# Editing a minibinder against an Ornithinimicrobium zinc finger protein

The target is the zinc finger DksA/TraR C4-type domain-containing protein from Ornithinimicrobium.

Target sequence: MQDQARRQLAARETQIRAQMEALLAPDAELTTAALARCLGESEAIIVEQQTAGTAHTALQEELEQVQRAQQRMAQGRYGVCEVCGTAIPEDRLEVRPWSTRCVQHG

Starting binder: SDADIIREAKRKVVEKLEKELKGEVYFIVNLMIVPAEEEGEPPLLVISMMLLRRDKNGELVLEGQTLIRPYETKEDIDKMIEKFVSLVVN

Folding the sequences together gives this model.
């Protein structure tokens, strides 16, 4: 339902913002330690620097996608492909409420 | 309590993912509960992860998966966990 989708979009936005904030938090050492367990210490240090920037960029892109879906909902266009205007499949929206495109254009 | 729900659900998700993803994959799992805004409305459970893996070219990539669903019962949460793990491994 659209009410549930609204709640899901807001929840995803909140979570994304919390994750972006956590990338700057004092517990970044725990992330490095986990990477060292999987990769090795020297590789983990290099990957951590690249991963933080990559993670922040990826999270920013997801936030923008969520905000785009929220804007479309406010315009009465939620669930309709932004490219061709066909209905976005229900099972796609069930998994990704922030989808703004059908499978063909997605 | 919500903390108990999150702790138990996180434990189940991590156990299933460690079994399915094997070895050289690093992931972080985060859970949170969004309380109901109105009377009669169920809370939402948010399950999210970030996974670090190598693509076909050997490049390290960071992938995300998130599932957000209402729940009322422990069975609802268990079904959601099964769906989430399926989305990650498929």

All structures are computer models, and every effect on binding is predicted from them rather than measured.

## Round 1: N30Q and V34M

Swap in N30Q and V34M and the design ends up a stronger predicted binder, so both edits are kept. On the binder's first strand, N30 only grazes target Q15 and Q19, whereas the longer Q30 hydrogen bonds to Q19. M34 keeps valine's contact with target A11 and adds T14, while binder I28 gains target L30. Extra reach may help at either edited position.

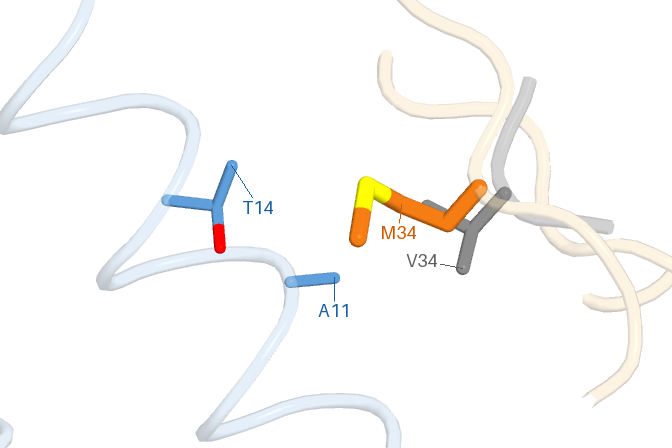
V34M beside target A11 and T14, with the old side chain gray, the new one orange and target residues blue. Dashes in these pictures mark polar contacts in a single prediction; the description keeps to bonds found in a majority of the models.

## Round 2: T66Q

Incorporating T66Q is predicted to reduce affinity sharply. On the third strand, T66 hydrogen bonds to target R12 and rests against R12 and W98. The variant cannot be placed reliably on the target, suggesting that this site suits a short, branched side chain better than flexible glutamine.

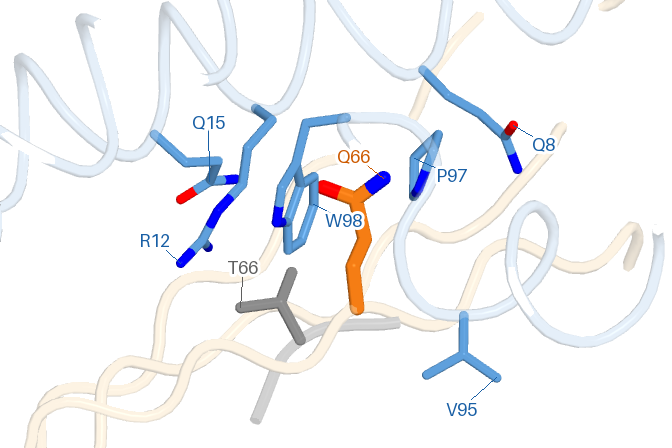
T66Q among target residues including R12 and W98.

## Round 3: E18K and M32Q

The binder bearing E18K and M32Q falls far below the running best in predicted affinity. E18, in the first helix, has no stable target contact, while first-strand M32 lies against target T14 and Q15. No dependable binding mode emerges. Losing methionine's nonpolar surface is a plausible cause, but the charge reversal may contribute.

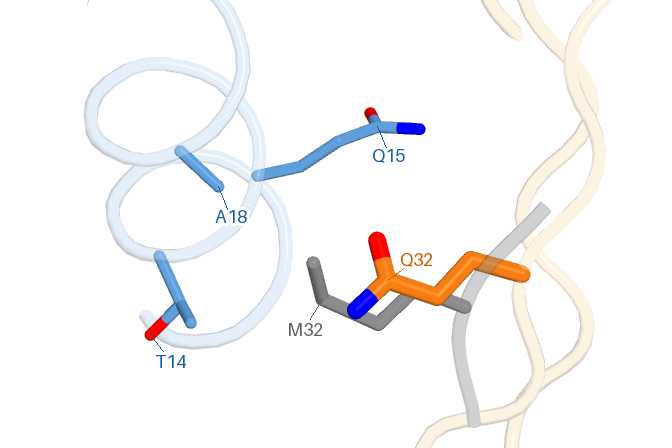
M32Q near target T14, Q15 and A18.

## Round 4: A36D and I68Y

With A36D and I68Y, the modelled hold on the target loosens greatly. First-strand A36 skims target R7. Third-strand I68 bonds through its backbone to target Q8 and nestles against Q8, A11 and R12. Tyrosine may crowd that site, although the variant's placement is uncertain and neither edit is isolated.

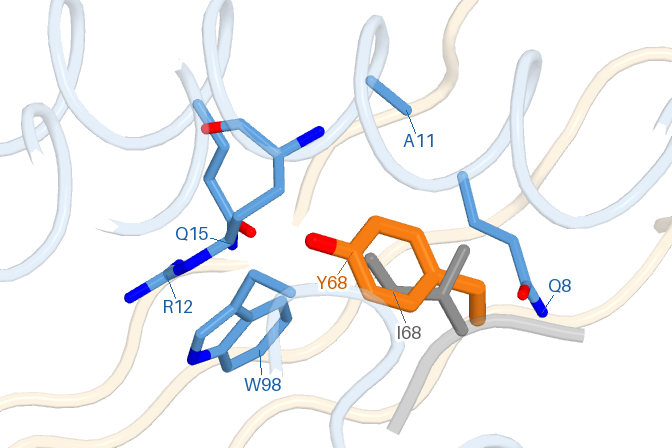
I68Y with target Q8, A11, R12, Q15 and W98.

## Round 5: E18D and Y26I

Swap in E18D and Y26I and predicted binding strengthens, making this the running best. Position 18 still has no steady partner. On the first strand, Y26 lies across target A34, L35 and C38, whereas the smaller I26 only brushes target L30 and A34. These contacts do not explain the gain.

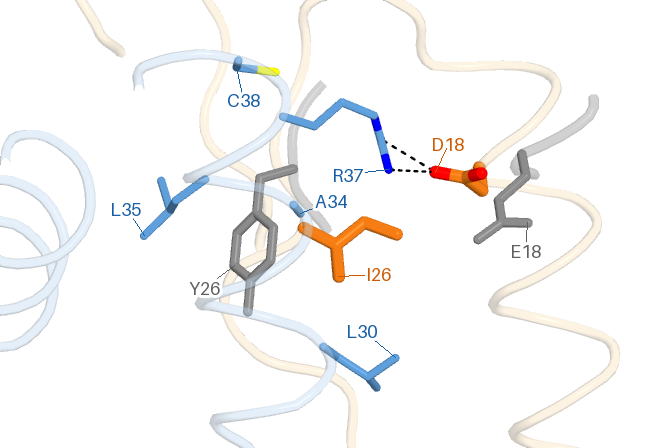
Y26I and E18D, shown with target L30, A34, L35, R37 and C38.

## Round 6: V25I and R69G

Incorporating V25I and R69G is expected to cut affinity substantially. Loop residue V25 makes no lasting target contact, but third-strand R69 hydrogen bonds to the backbone of target E94. The variant has no reliable pose. Glycine removes the donor side chain and may make the strand too flexible, though V25I could share responsibility.

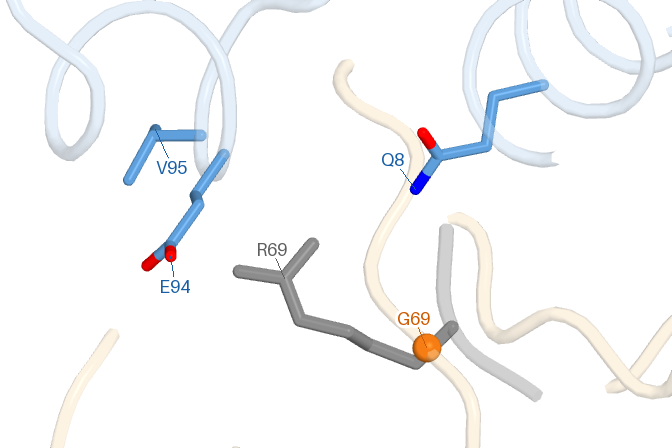
R69G overlaid on the earlier design's pose, near target Q8, E94 and V95.

## Round 7: A36D and M50F

The binder bearing A36D and M50F is predicted to underperform the running best by a wide margin. A36 lightly touches target R7, and second-strand M50 sits against target A55 and L59. With no trustworthy pose for the variant, the effects of the added charge and the rigid ring cannot be separated.

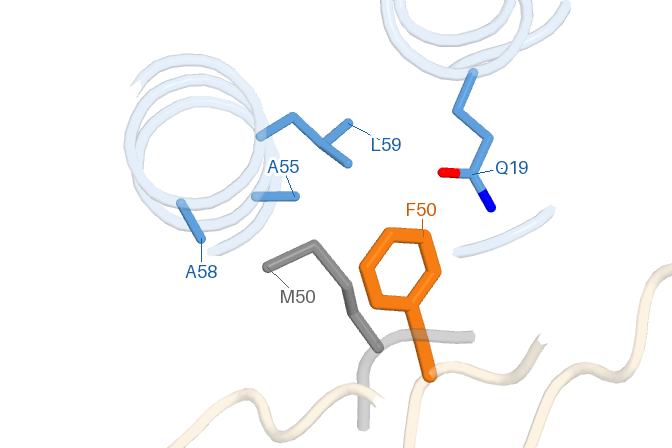
M50F near target Q19, A55, A58 and L59.

## Round 8: M50F

With M50F alone, the predicted hold loosens. F50 keeps target L59 but loses A55. Binder S48 loses its bond to target Q15, and I68 its contact with target A11, although Q30 and M32 gain contacts with target Q19 and T14, respectively. Flexible methionine probably fits this nonpolar patch better. The steeper drop in round 7 suggests that A36D adds a cost there.

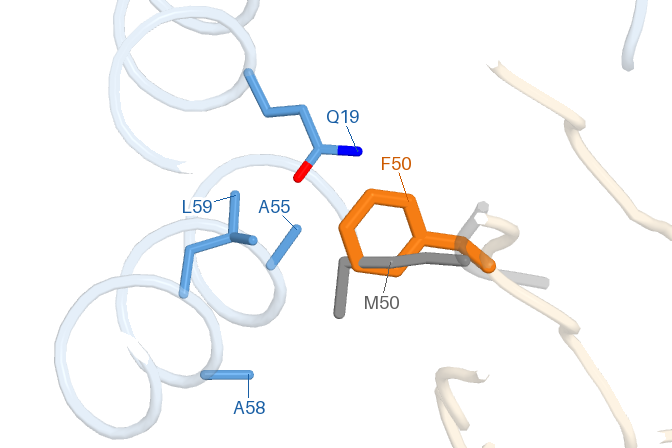
M50F as a single edit, with target Q19, A55, A58 and L59.

## Round 9: E24F and E41G

Swap in E24F and E41G and the design becomes a much weaker predicted binder. Both sit in loops. E24 has no regular target contact, while E41 forms a salt bridge with target R7, despite the like charge of target D3 nearby. Glycine cannot supply that bridge, which may explain the lack of a settled pose, but E24F is not excluded.

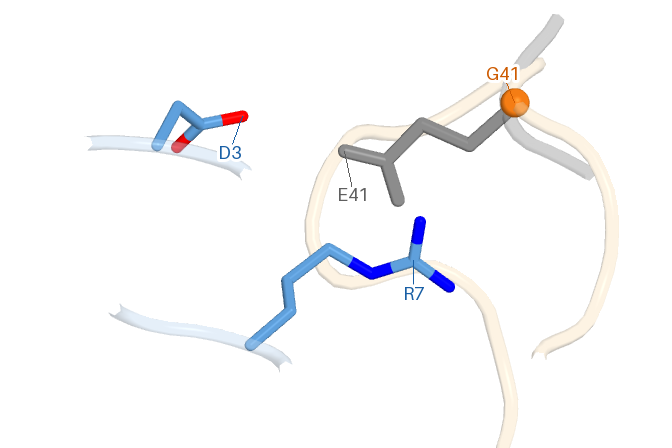
E41G overlaid on the earlier design's pose, beside target D3 and R7.

## Round 10: M32D and V46S

Incorporating M32D and V46S reduces computed affinity. M32 and second-strand V46 both press against target Q15. Their replacements hydrogen bond to it instead, and binder S48 loses its own bond to that residue. Polar groups must shed water to pair up, so the new bonds may not repay the lost packing.

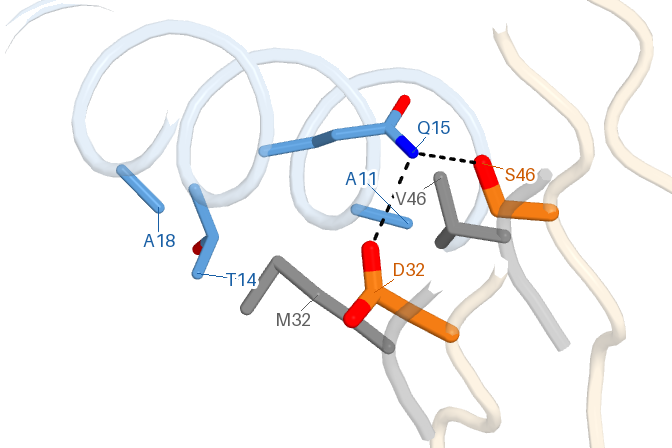
M32D and V46S with target A11, T14, Q15 and A18.

## Round 11: P35V

The binder bearing P35V far outperforms the running best in predicted binding and replaces it. First-strand P35 grazes target R7, and V35 has no persistent contact, so the effect appears indirect. Binder V29 gains target T51, and Q30 bonds to both the side chain and backbone of target Q19. Meanwhile, M34 leaves target A11 and T14, and binder E37 loses its salt bridge to target R6. Valine suits strands better than proline and may let this one settle differently.

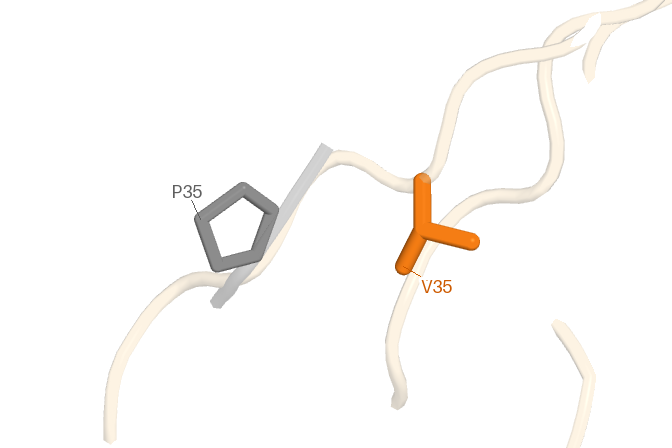
P35V with the old binder overlaid on the new pose and no target residue close enough to draw.

## Round 12: Q30S

With Q30S, the modelled hold loosens markedly. Q30 bonds to target Q19, but the shorter serine bonds to target Q15 and the binder shifts. V29 loses target T51, while M32 gives up target A18 and its backbone bond to Q15, gaining A11 and T14. Glutamine's reach seems to help keep the strand aligned.

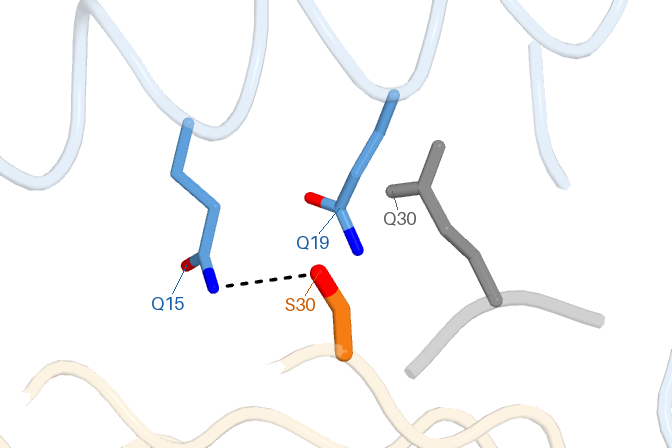
Q30S near target Q15 and Q19, with the old binder overlaid on the new pose.

## Round 13: L52I and L62K

Swap in L52I and L62K and predicted binding ends up far weaker. Second-strand L52 only skims target L35, V47 and T51, while third-strand L62 rests on target T54 and A55. No clear binding mode remains. Lysine's charge may suit this uncharged patch poorly, though the altered branching at position 52 could also matter.

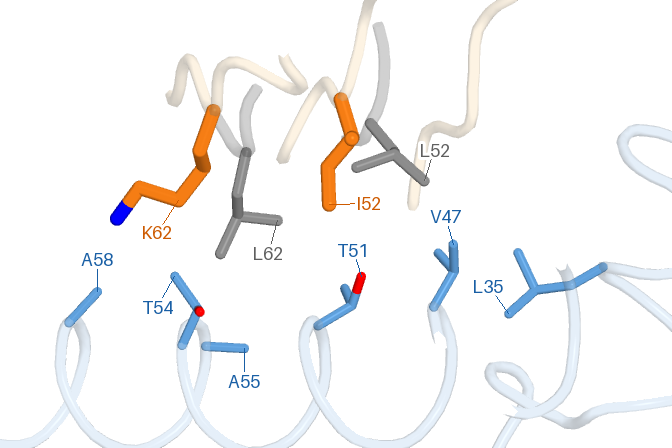
L62K and L52I overlaid on the earlier design's pose, near target residues including T51, T54 and A55.

## Round 14: R69Y

Incorporating R69Y is predicted to lower affinity greatly. In the running best, R69 makes only marginal contact with target E94, yet the variant cannot be positioned with confidence. So light a contact hardly explains the loss, although arginine may offer charge attraction or support the binder's fold.

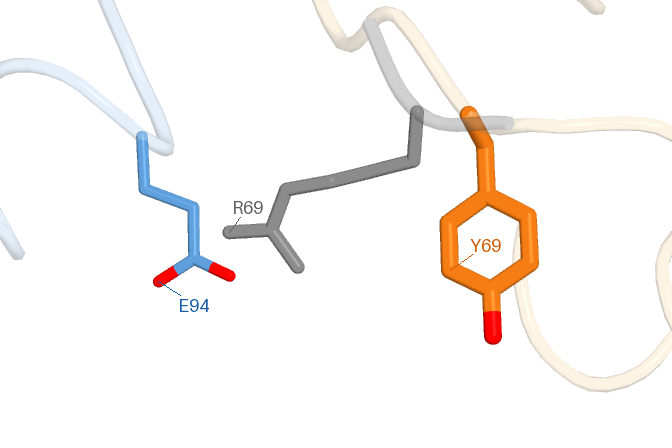
R69Y beside target E94.

## Round 15: S48N

The binder bearing S48N trails far behind the running best in computed affinity. Second-strand S48 hydrogen bonds to target R12 and Q19. N48 keeps Q19 and leans on target Q15, but loses R12. Despite some new packing by I26 and M34, binder F27 loses target L35, V29 loses target T51, and Q30 loses the backbone of target Q19. Asparagine may be too large here.

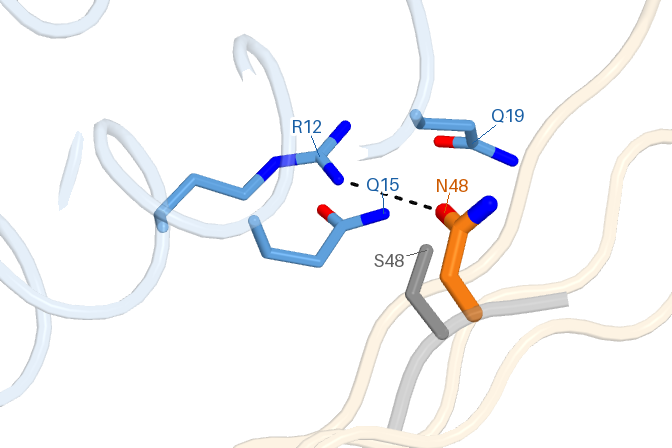
S48N among target R12, Q15 and Q19.

## Round 16: I26M and L62F

With I26M and L62F, the predicted hold becomes much looser. Position 26 moves from target C38 to L35, while F62 retains leucine's contacts with target T54 and A55. The binder shifts, losing the same F27, V29 and Q30 contacts as in round 15. Either the longer chain or the bulkier ring could displace it.

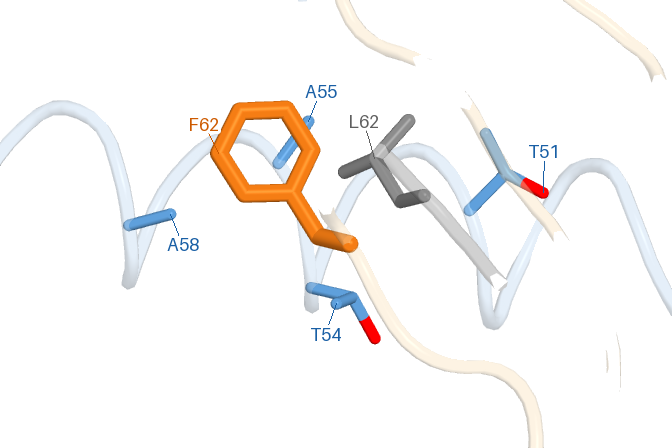
L62F with target T51, T54, A55 and A58.

## Round 17: L31I

Swap in L31I and the design is a far weaker predicted binder. First-strand L31 just brushes target E29, and I31 has no stable contact. The pose nevertheless moves, again shedding those F27, V29 and Q30 contacts as M34 regains target A11. Branching nearer the backbone may disturb the binder's own packing.

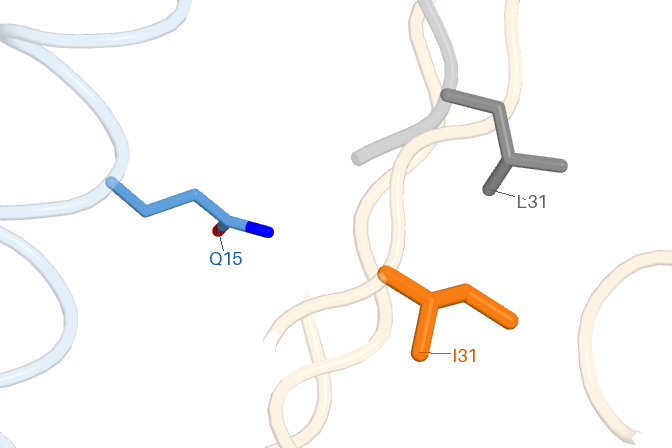
L31I near target Q15, with the old binder overlaid on the new pose.

## Round 18: I26F and E41Y

Incorporating I26F and E41Y is expected to reduce affinity steeply. I26 touches target C38, and E41 pairs with target R7. The variant yields no convincing pose. As in round 9, the salt bridge may be missed, but the larger ring at position 26 could also contribute.

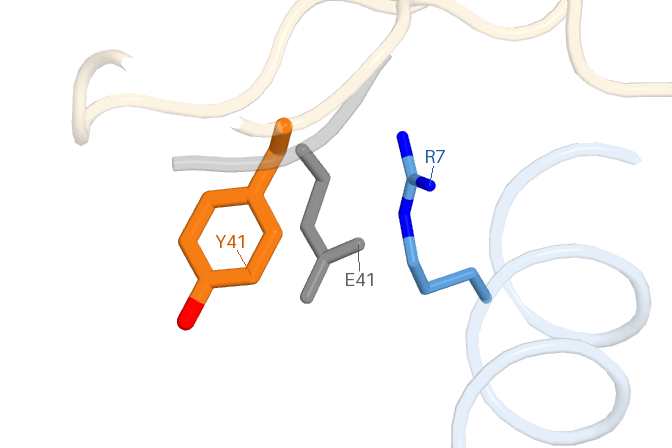
E41Y overlaid on the earlier design's pose, beside target R7.

## The design carrying E18D, Y26I, N30Q, V34M and P35V

The overall best comes from round 11. Its interface is modelled with confidence, and it is predicted to bind far better than the start.

Final sequence: SDADIIREAKRKVVEKLDKELKGEVIFIVQLMIMVAEEEGEPPLLVISMMLLRRDKNGELVLEGQTLIRPYETKEDIDKMIEKFVSLVVN

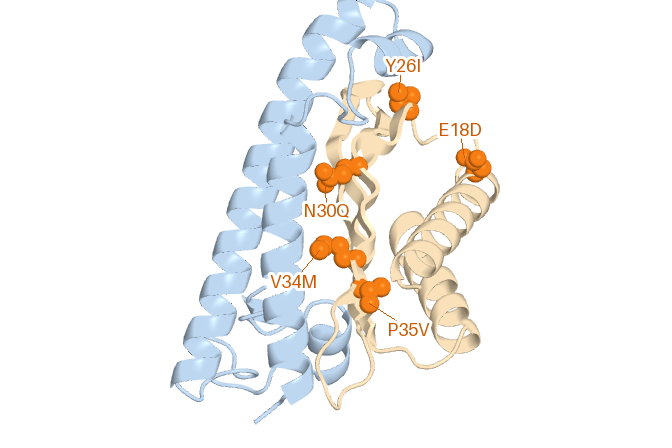
The final complex, with the target pale blue, the binder pale orange and side chains that differ from the start as orange spheres.

The predictions favor three binder strands laid against the target's helices, with closely sized polar groups at the center: Q30 for target Q19, S48 for target R12 and Q19, and T66 for target R12. Around them, they favor nonpolar packing, with M32, M34 and V46 on target Q15, I68 on target Q8 and R12, flexible M50 on target A55 and L59, and L62 on target T54 and A55. Binder I26, F27 and V29 cover target C38, L35 and T51, respectively, while acidic E38 and E41 meet target R7.

Even with little direct contact, valine is preferred to proline at binder position 35, leucine to isoleucine at 31, and arginine to tyrosine at 69. The predictions disfavor shortening position 30 or enlarging 48, 50 or 66. Less certainly, since the edits come in pairs, they also disfavor removing the charge at 41 and trading nonpolar packing for polar side chains.